Minibinder variants against a nitroreductase domain-containing protein

Target sequence: MDFYEVVRKRRSYRVYKPDMPEEEKITRILEAARLAPTWANKQGMHYVVVKNSETVKEIWQAIGQKQKFTSAPIFVVGVISESGSGANANGIKYFPLDCGICFEHLILAATAEGLATCWIGWFDENKIRDILEIPKRYRVLALTPLGYPVKQKGEVEERKPLGKIVHYDKF

Starting binder: NAFLRRQLQIGRDGLENALKEALDDDIADEERKLARSSAADATAVFAKQEAEGPDDEAVMRRAIKELMDIFPLFVIGDN

In silico complex, binder last:
């Protein structure tokens, strides 16, 4: 699949088939995340790939009890500590930026494999940390189900025109 | 509290998106049904908040907790 086709096709999916993806697909998706650039090449990201059905159910319950019909076979959780990255001259801490870069590689690779994701950001971080025994120094910044979509969505239509967000030579 | 109001705004954005998805023929039937149910539940949460004192901190915190239970798959998305 062409890179630009992957970028156009990526959508957020809330309903998944229960079928477990092939291990080769999972490995290639994680490899894409591993190859992403990070601040000073510190490579501070860690991933918890959750395939145990009891643990997957615990995560869904911790995220929201109203999600009873979702059946994704896998969760991928991305974590990084503040010390796993750095800060620039203006004091911008890069650990969330490193997470964003690496996890988007993962998401695009999932799309290229015919799989679906949904980056979840509104959840109780401590519940997830407790379920997965993640050390307190790690922030839980990225959480997605991973599986086959029940129905393929069309390309996204709600994006600002390019000319509204691109500026030449000055703002 | 500005933090609590920002969290409630996430819930309002979730409701707006759910209302759009409830009428979207390009998604799975199960997603449309979830959207319709989520919209109804969120509407009830905001109505209760309004009735109990929309600016009371305890009322806002309870509403946020209920909204997080409705809209956990919302933040980095397409709508």

Every structure and every effect on binding described here was predicted by computation, not measured.

1. Met68Arg changed a residue in binder helix 3 that lay against target Trp122 and Phe123. Predicted binding was essentially unchanged, and the starting design remained the baseline. Arg68 reached the same aromatic residues, probably because its long aliphatic stem could stand in for methionine.

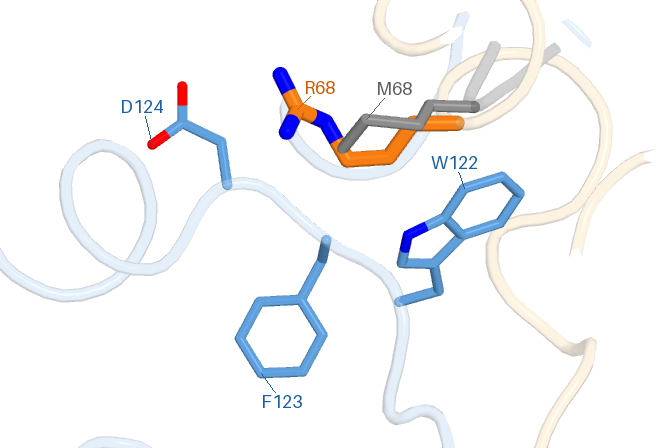
Met68Arg beside target Trp122, Phe123 and Asp124, with the old side chain gray, the new one orange and target residues blue. Only one of the repeated predictions is pictured each time, with dashes for its possible hydrogen bonds; the discussion ignores those that don't recur across predictions.

2. Lys20Asn and Leu73Gln came together. Lys20, in helix 1, had formed a salt bridge with target Glu158, while Leu73, in the binder's C-terminal loop, had touched target Arg14, Trp60, Gln67 and Ile120. The design scored level with the baseline and was not kept. Asn20 made no lasting contact, and Gln73 met target Cys118. New backbone hydrogen bonds from the loop to target Trp122 and Arg11 may have offset the losses.

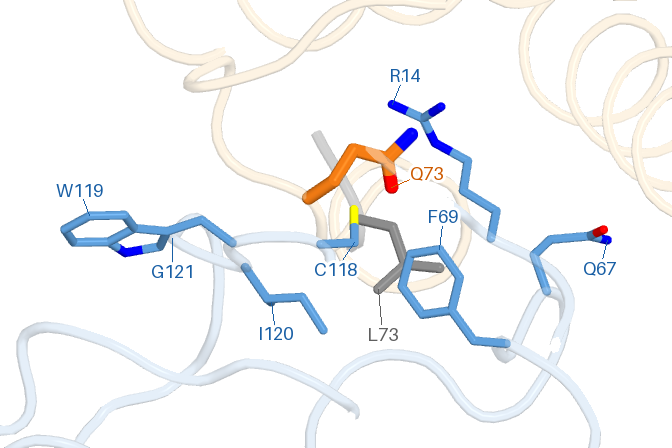
Leu73Gln among target residues including Arg14, Gln67, Cys118 and Ile120.

3. Ile76Leu altered a loop residue resting on target Trp119. The prediction hardly moved, and Ile76 stayed. Leucine met the same ring, suggesting that either hydrophobic shape fitted there.

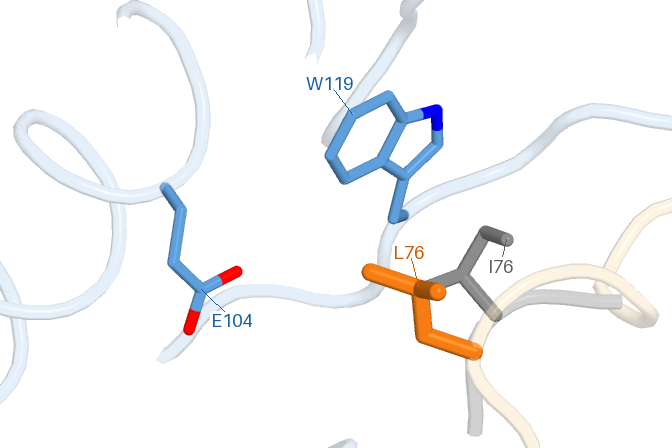
Ile76Leu with target Glu104 and Trp119.

4. Ile10Thr replaced a helix 1 side chain that touched target Trp122. The mutation was predicted to improve binding and entered the baseline. Thr10 still touched Trp122, so the contacts did not explain the gain. A smaller, more polar branched residue may have sat more comfortably beside the indole.

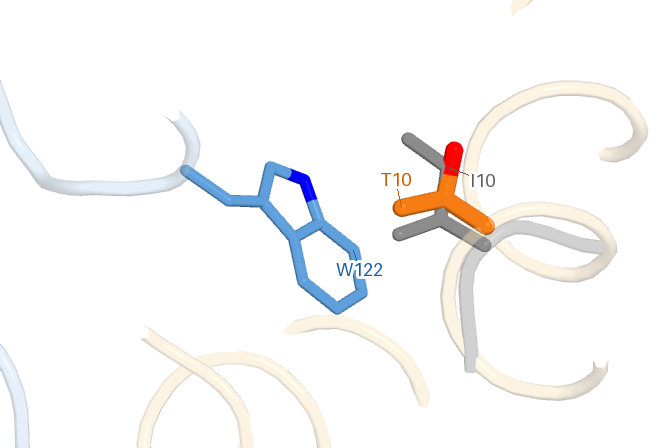
Ile10Thr next to target Trp122.

5. Glu30Leu removed a helix 2 carboxylate from a residue lying against target Val15. The design was far less likely to bind, by the model, and was dropped. It could not be placed reliably on the target, leaving no contacts to interpret. Glutamate's charge or polarity may have mattered despite its nonpolar neighbor.

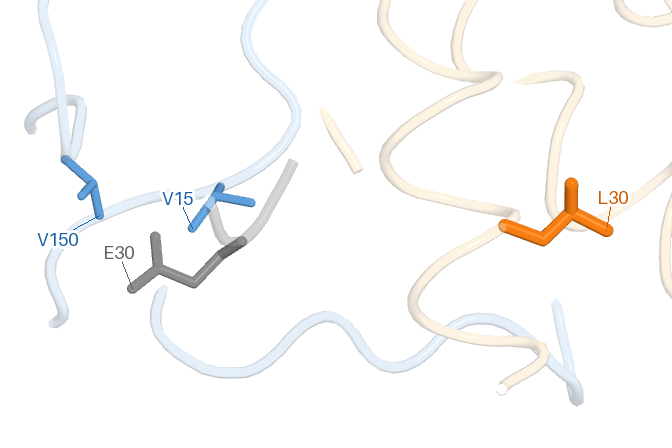
Glu30Leu superimposed on the baseline pose, near target Val15 and Val150.

6. Gly11Ile and Glu21Asp both fell in helix 1, where Gly11 had grazed target Trp122 and Glu21 had paired with target Arg14. The design came out behind in the prediction and was set aside. Asp21 kept the salt bridge. Ile11 pressed against Trp122, while binder Leu67 and Phe71 left that ring and binder Gln7 lost its hydrogen bond to it. Crowding at the tryptophan was a plausible cause, though neither mutation was tested alone.

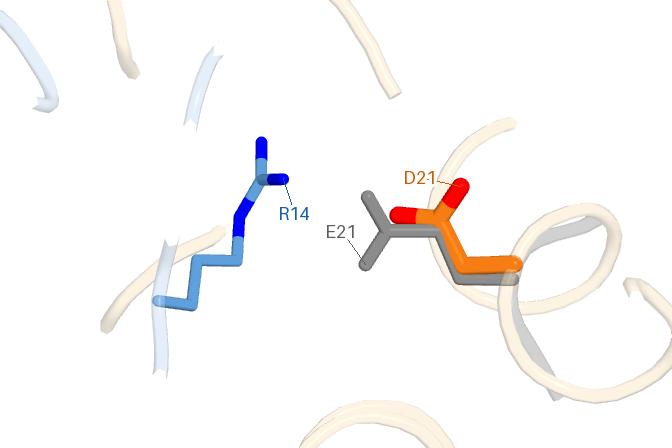
Glu21Asp facing target Arg14.

7. Glu31Val changed a helix 2 residue that touched target Arg14 and Val15, hydrogen-bonded to the Arg14 backbone and formed a salt bridge with target Lys153. It scored far below the baseline and was discarded. Val31 only brushed target Val15 and Val150, and the binder shifted, separating its Gln7 and Thr10 from target Trp122. The glutamate's polar bonds had probably held the binder in register.

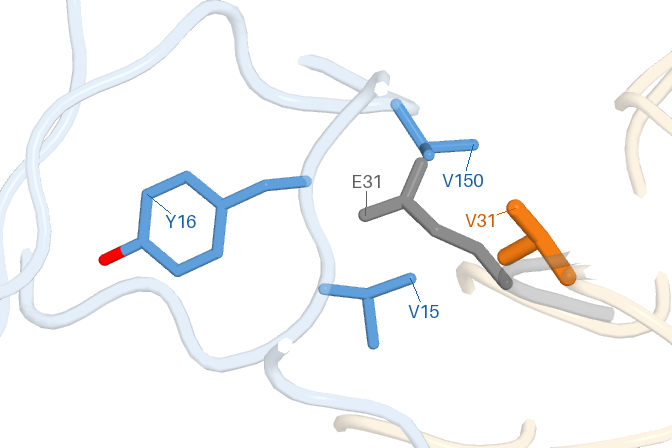
Glu31Val near target Val15, Tyr16 and Val150, with the old binder superimposed on the new pose.

8. Leu67Ile and Met68Trp altered helix 3 neighbors that both lay on target Trp122, with Met68 also reaching target Phe123. The pair was predicted to weaken binding and was not retained. Trp68 extended to target Asp124, but Ile67 and binder Phe71 came away from Trp122. Either branching close to the backbone or the added bulk could have disturbed the fit.

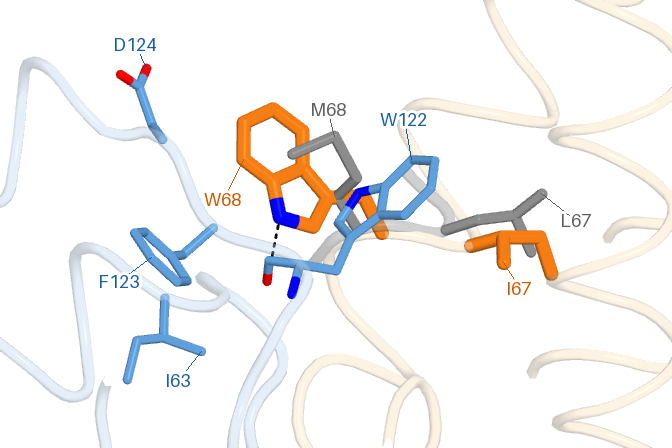
Leu67Ile and Met68Trp with target Ile63, Trp122, Phe123 and Asp124.

9. Glu31Lys reversed the charge of the residue that engaged target Arg14, Val15 and Lys153. It was predicted to impair binding severely, and Glu31 stayed. No dependable pose emerged. Repulsion from the basic target residues was likely, and lysine, like valine, lacked the carboxylate needed for the original bonds.

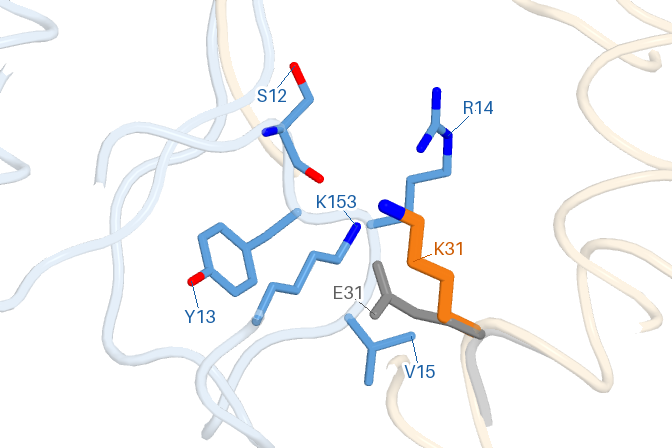
Glu31Lys superimposed on the baseline pose, beside target Ser12 through Val15 and Lys153.

10. Asp69Leu and Pro72Ser changed the end of helix 3 and the following loop. Asp69 had only skimmed target Gly64 through Gln67, and Pro72 had rested on target Ile63 and Gln67. The design came out ahead in the prediction and became the baseline. Leu69 settled against target Ile63 and Gly64, with its backbone hydrogen-bonded to target Gln65. Ser72 still touched Ile63 and hydrogen-bonded to its backbone and to Gln65. Added nonpolar contact, the new hydroxyl or both could have helped.

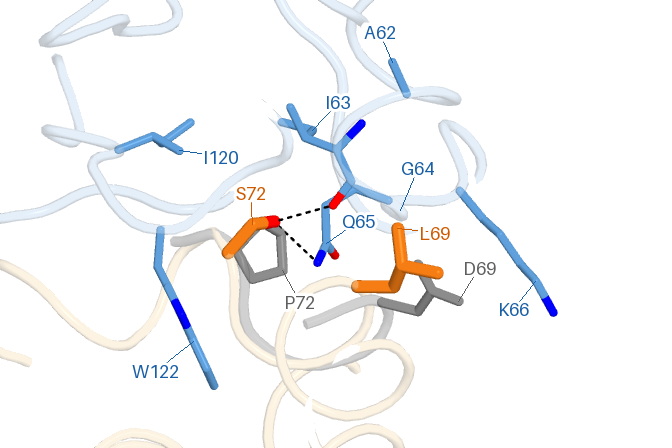
Asp69Leu and Pro72Ser with target Ala62 through Lys66, Ile120 and Trp122.

11. Glu21Leu replaced a helix 1 residue that now lay against target Arg14 and formed salt bridges with it and target Lys153. The design scored above the baseline and took its place. Leu21 stayed against Arg14, while binder Glu31 exchanged its hydrogen bond to that residue's backbone for a salt bridge. Leucine may have covered the arginine's stem while leaving its charge to Glu31.

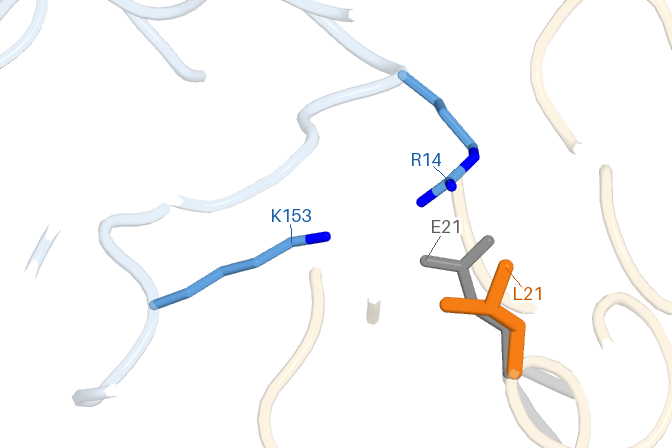
Glu21Leu beside target Arg14 and Lys153.

12. Ser37Asp added a charge at a helix 2 position with no persistent target contact. The design was about as likely to bind as the baseline, by the model, and was not adopted. Asp37 found no partner either, which probably explained the tolerance.

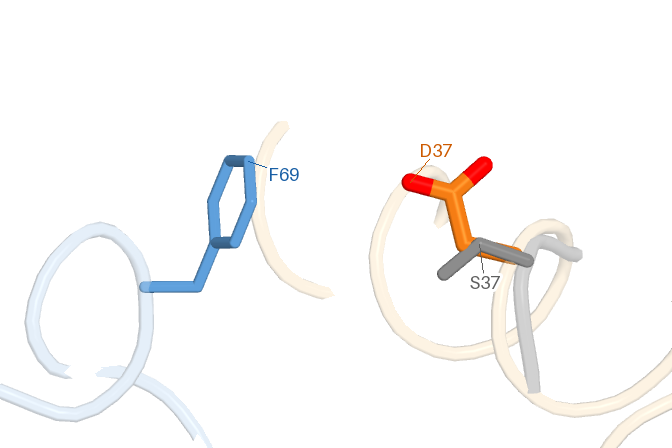
Ser37Asp with target Phe69.

13. Lys20Gln neutralized the helix 1 partner of target Glu158. Predicted binding held steady, and Lys20 stayed. Gln20 scarcely reached Glu158, while the backbone of binder Leu69 and Ile70 gained hydrogen bonds to target Gln65. As in design 2, the salt bridge appeared dispensable.

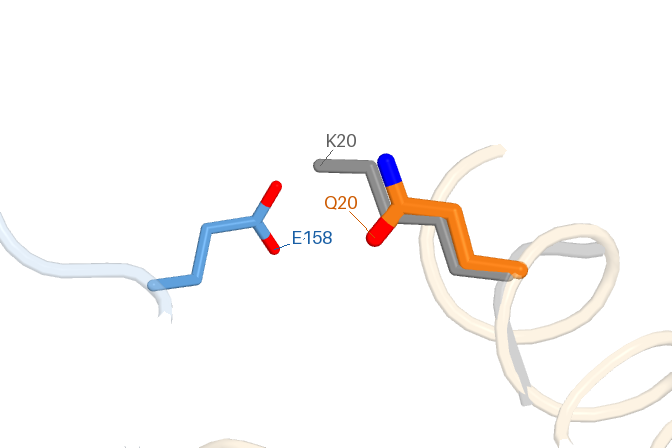
Lys20Gln opposite target Glu158.

14. Asp26Asn changed a residue in the loop between helices 1 and 2 that made only glancing contact with target Lys151. The design fell far behind in the prediction and was dropped. Asn26 was similarly marginal, so its own contacts did not explain the result. Elsewhere, binder Glu31, Leu34 and Leu69 lost contact with target Val15, Phe69 and Ile63, respectively. The aspartate may have supported the loop's shape or attracted nearby lysines.

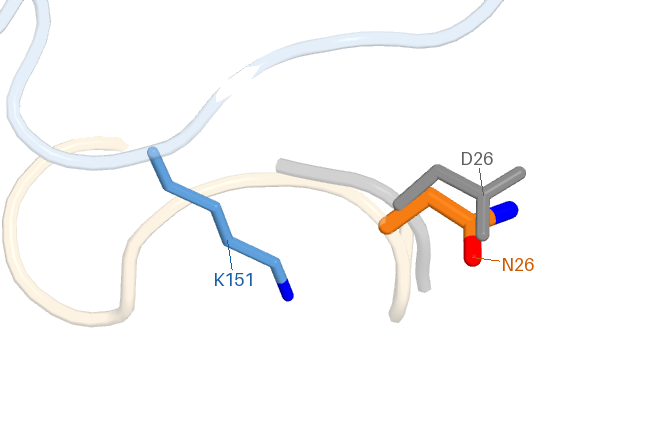
Asp26Asn near target Lys151.

15. Asp78Pro replaced a tail residue that formed salt bridges with target Arg10, Arg11 and Arg159, hydrogen-bonded to target Ser12 and Arg14, and touched target Val156. It scored about even with the baseline and was not kept. Pro78 retained only the hydrogen bond from its backbone to Arg14. Its neighbors may have compensated, as binder Gly77 bonded to Ser12 and binder Asn79 reached Val156 and Arg159.

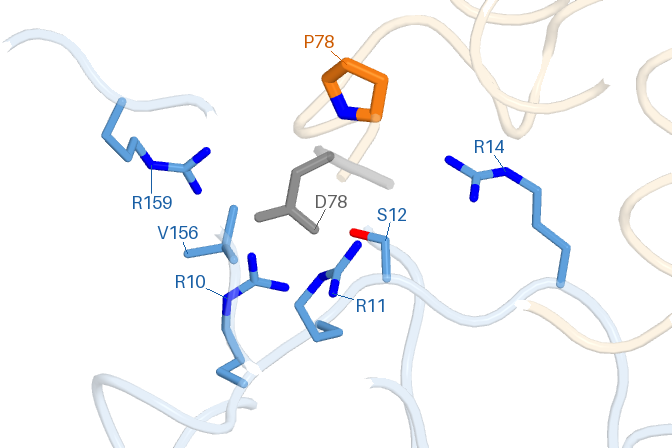
Asp78Pro among target Arg10, Arg11, Ser12, Arg14, Val156 and Arg159.

16. Leu67Gly removed a helix 3 side chain that leaned on target Trp122. The mutation was predicted to weaken binding, and Leu67 stayed. Gly67 had no stable contact, and binder Leu69 left target Ile63. Lost packing at position 67 was consistent with design 8, although glycine may also have loosened the helix.

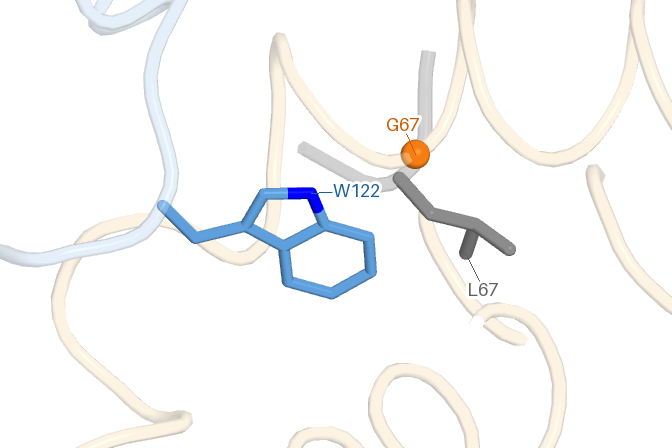
Leu67Gly beside target Trp122.

17. Met68Gln changed the helix 3 residue that now spanned target Trp122, Phe123 and Asp124. The prediction showed little difference, and the baseline stood. Gln68 kept the aromatic contacts, suggesting, as arginine had, that a flexible side chain sufficed.

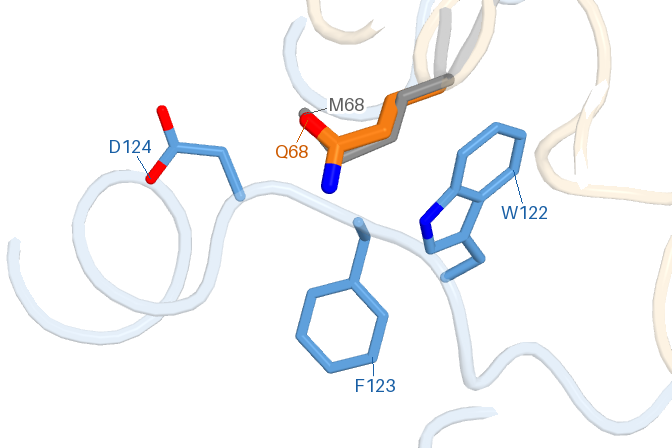
Met68Gln with target Trp122, Phe123 and Asp124.

The best overall was design 11, which carried Ile10Thr, Glu21Leu, Asp69Leu and Pro72Ser. It scored far above the start, and its interface was predicted with confidence.

Final binder: NAFLRRQLQTGRDGLENALKLALDDDIADEERKLARSSAADATAVFAKQEAEGPDDEAVMRRAIKELMLIFSLFVIGDN

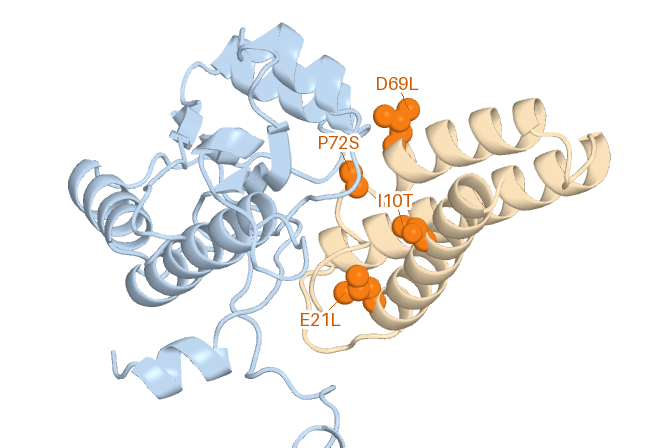
The final complex, with the target pale blue, the binder pale orange and side chains that differ from the start as orange spheres.

At the target's Arg14, Val15 and Lys153, the predictions favored glutamate at binder position 31, with leucine at 21 alongside the arginine. They also strongly favored keeping binder Asp26 and Glu30, despite their modest contacts. Around target Trp122, they preferred threonine at binder position 10 and leucine at 67, and accepted methionine, arginine or glutamine at 68. Along target Ile63 through Gln65, they favored binder Leu69 and Ser72 as a pair.

The predictions tolerated the substitutions tried at binder positions 20, 37, 76 and 78, even where salt bridges disappeared. The changes to avoid, by the model, were removing the carboxylates at 26, 30 or 31, stripping the side chain from 67 and, less certainly, adding bulk beside target Trp122.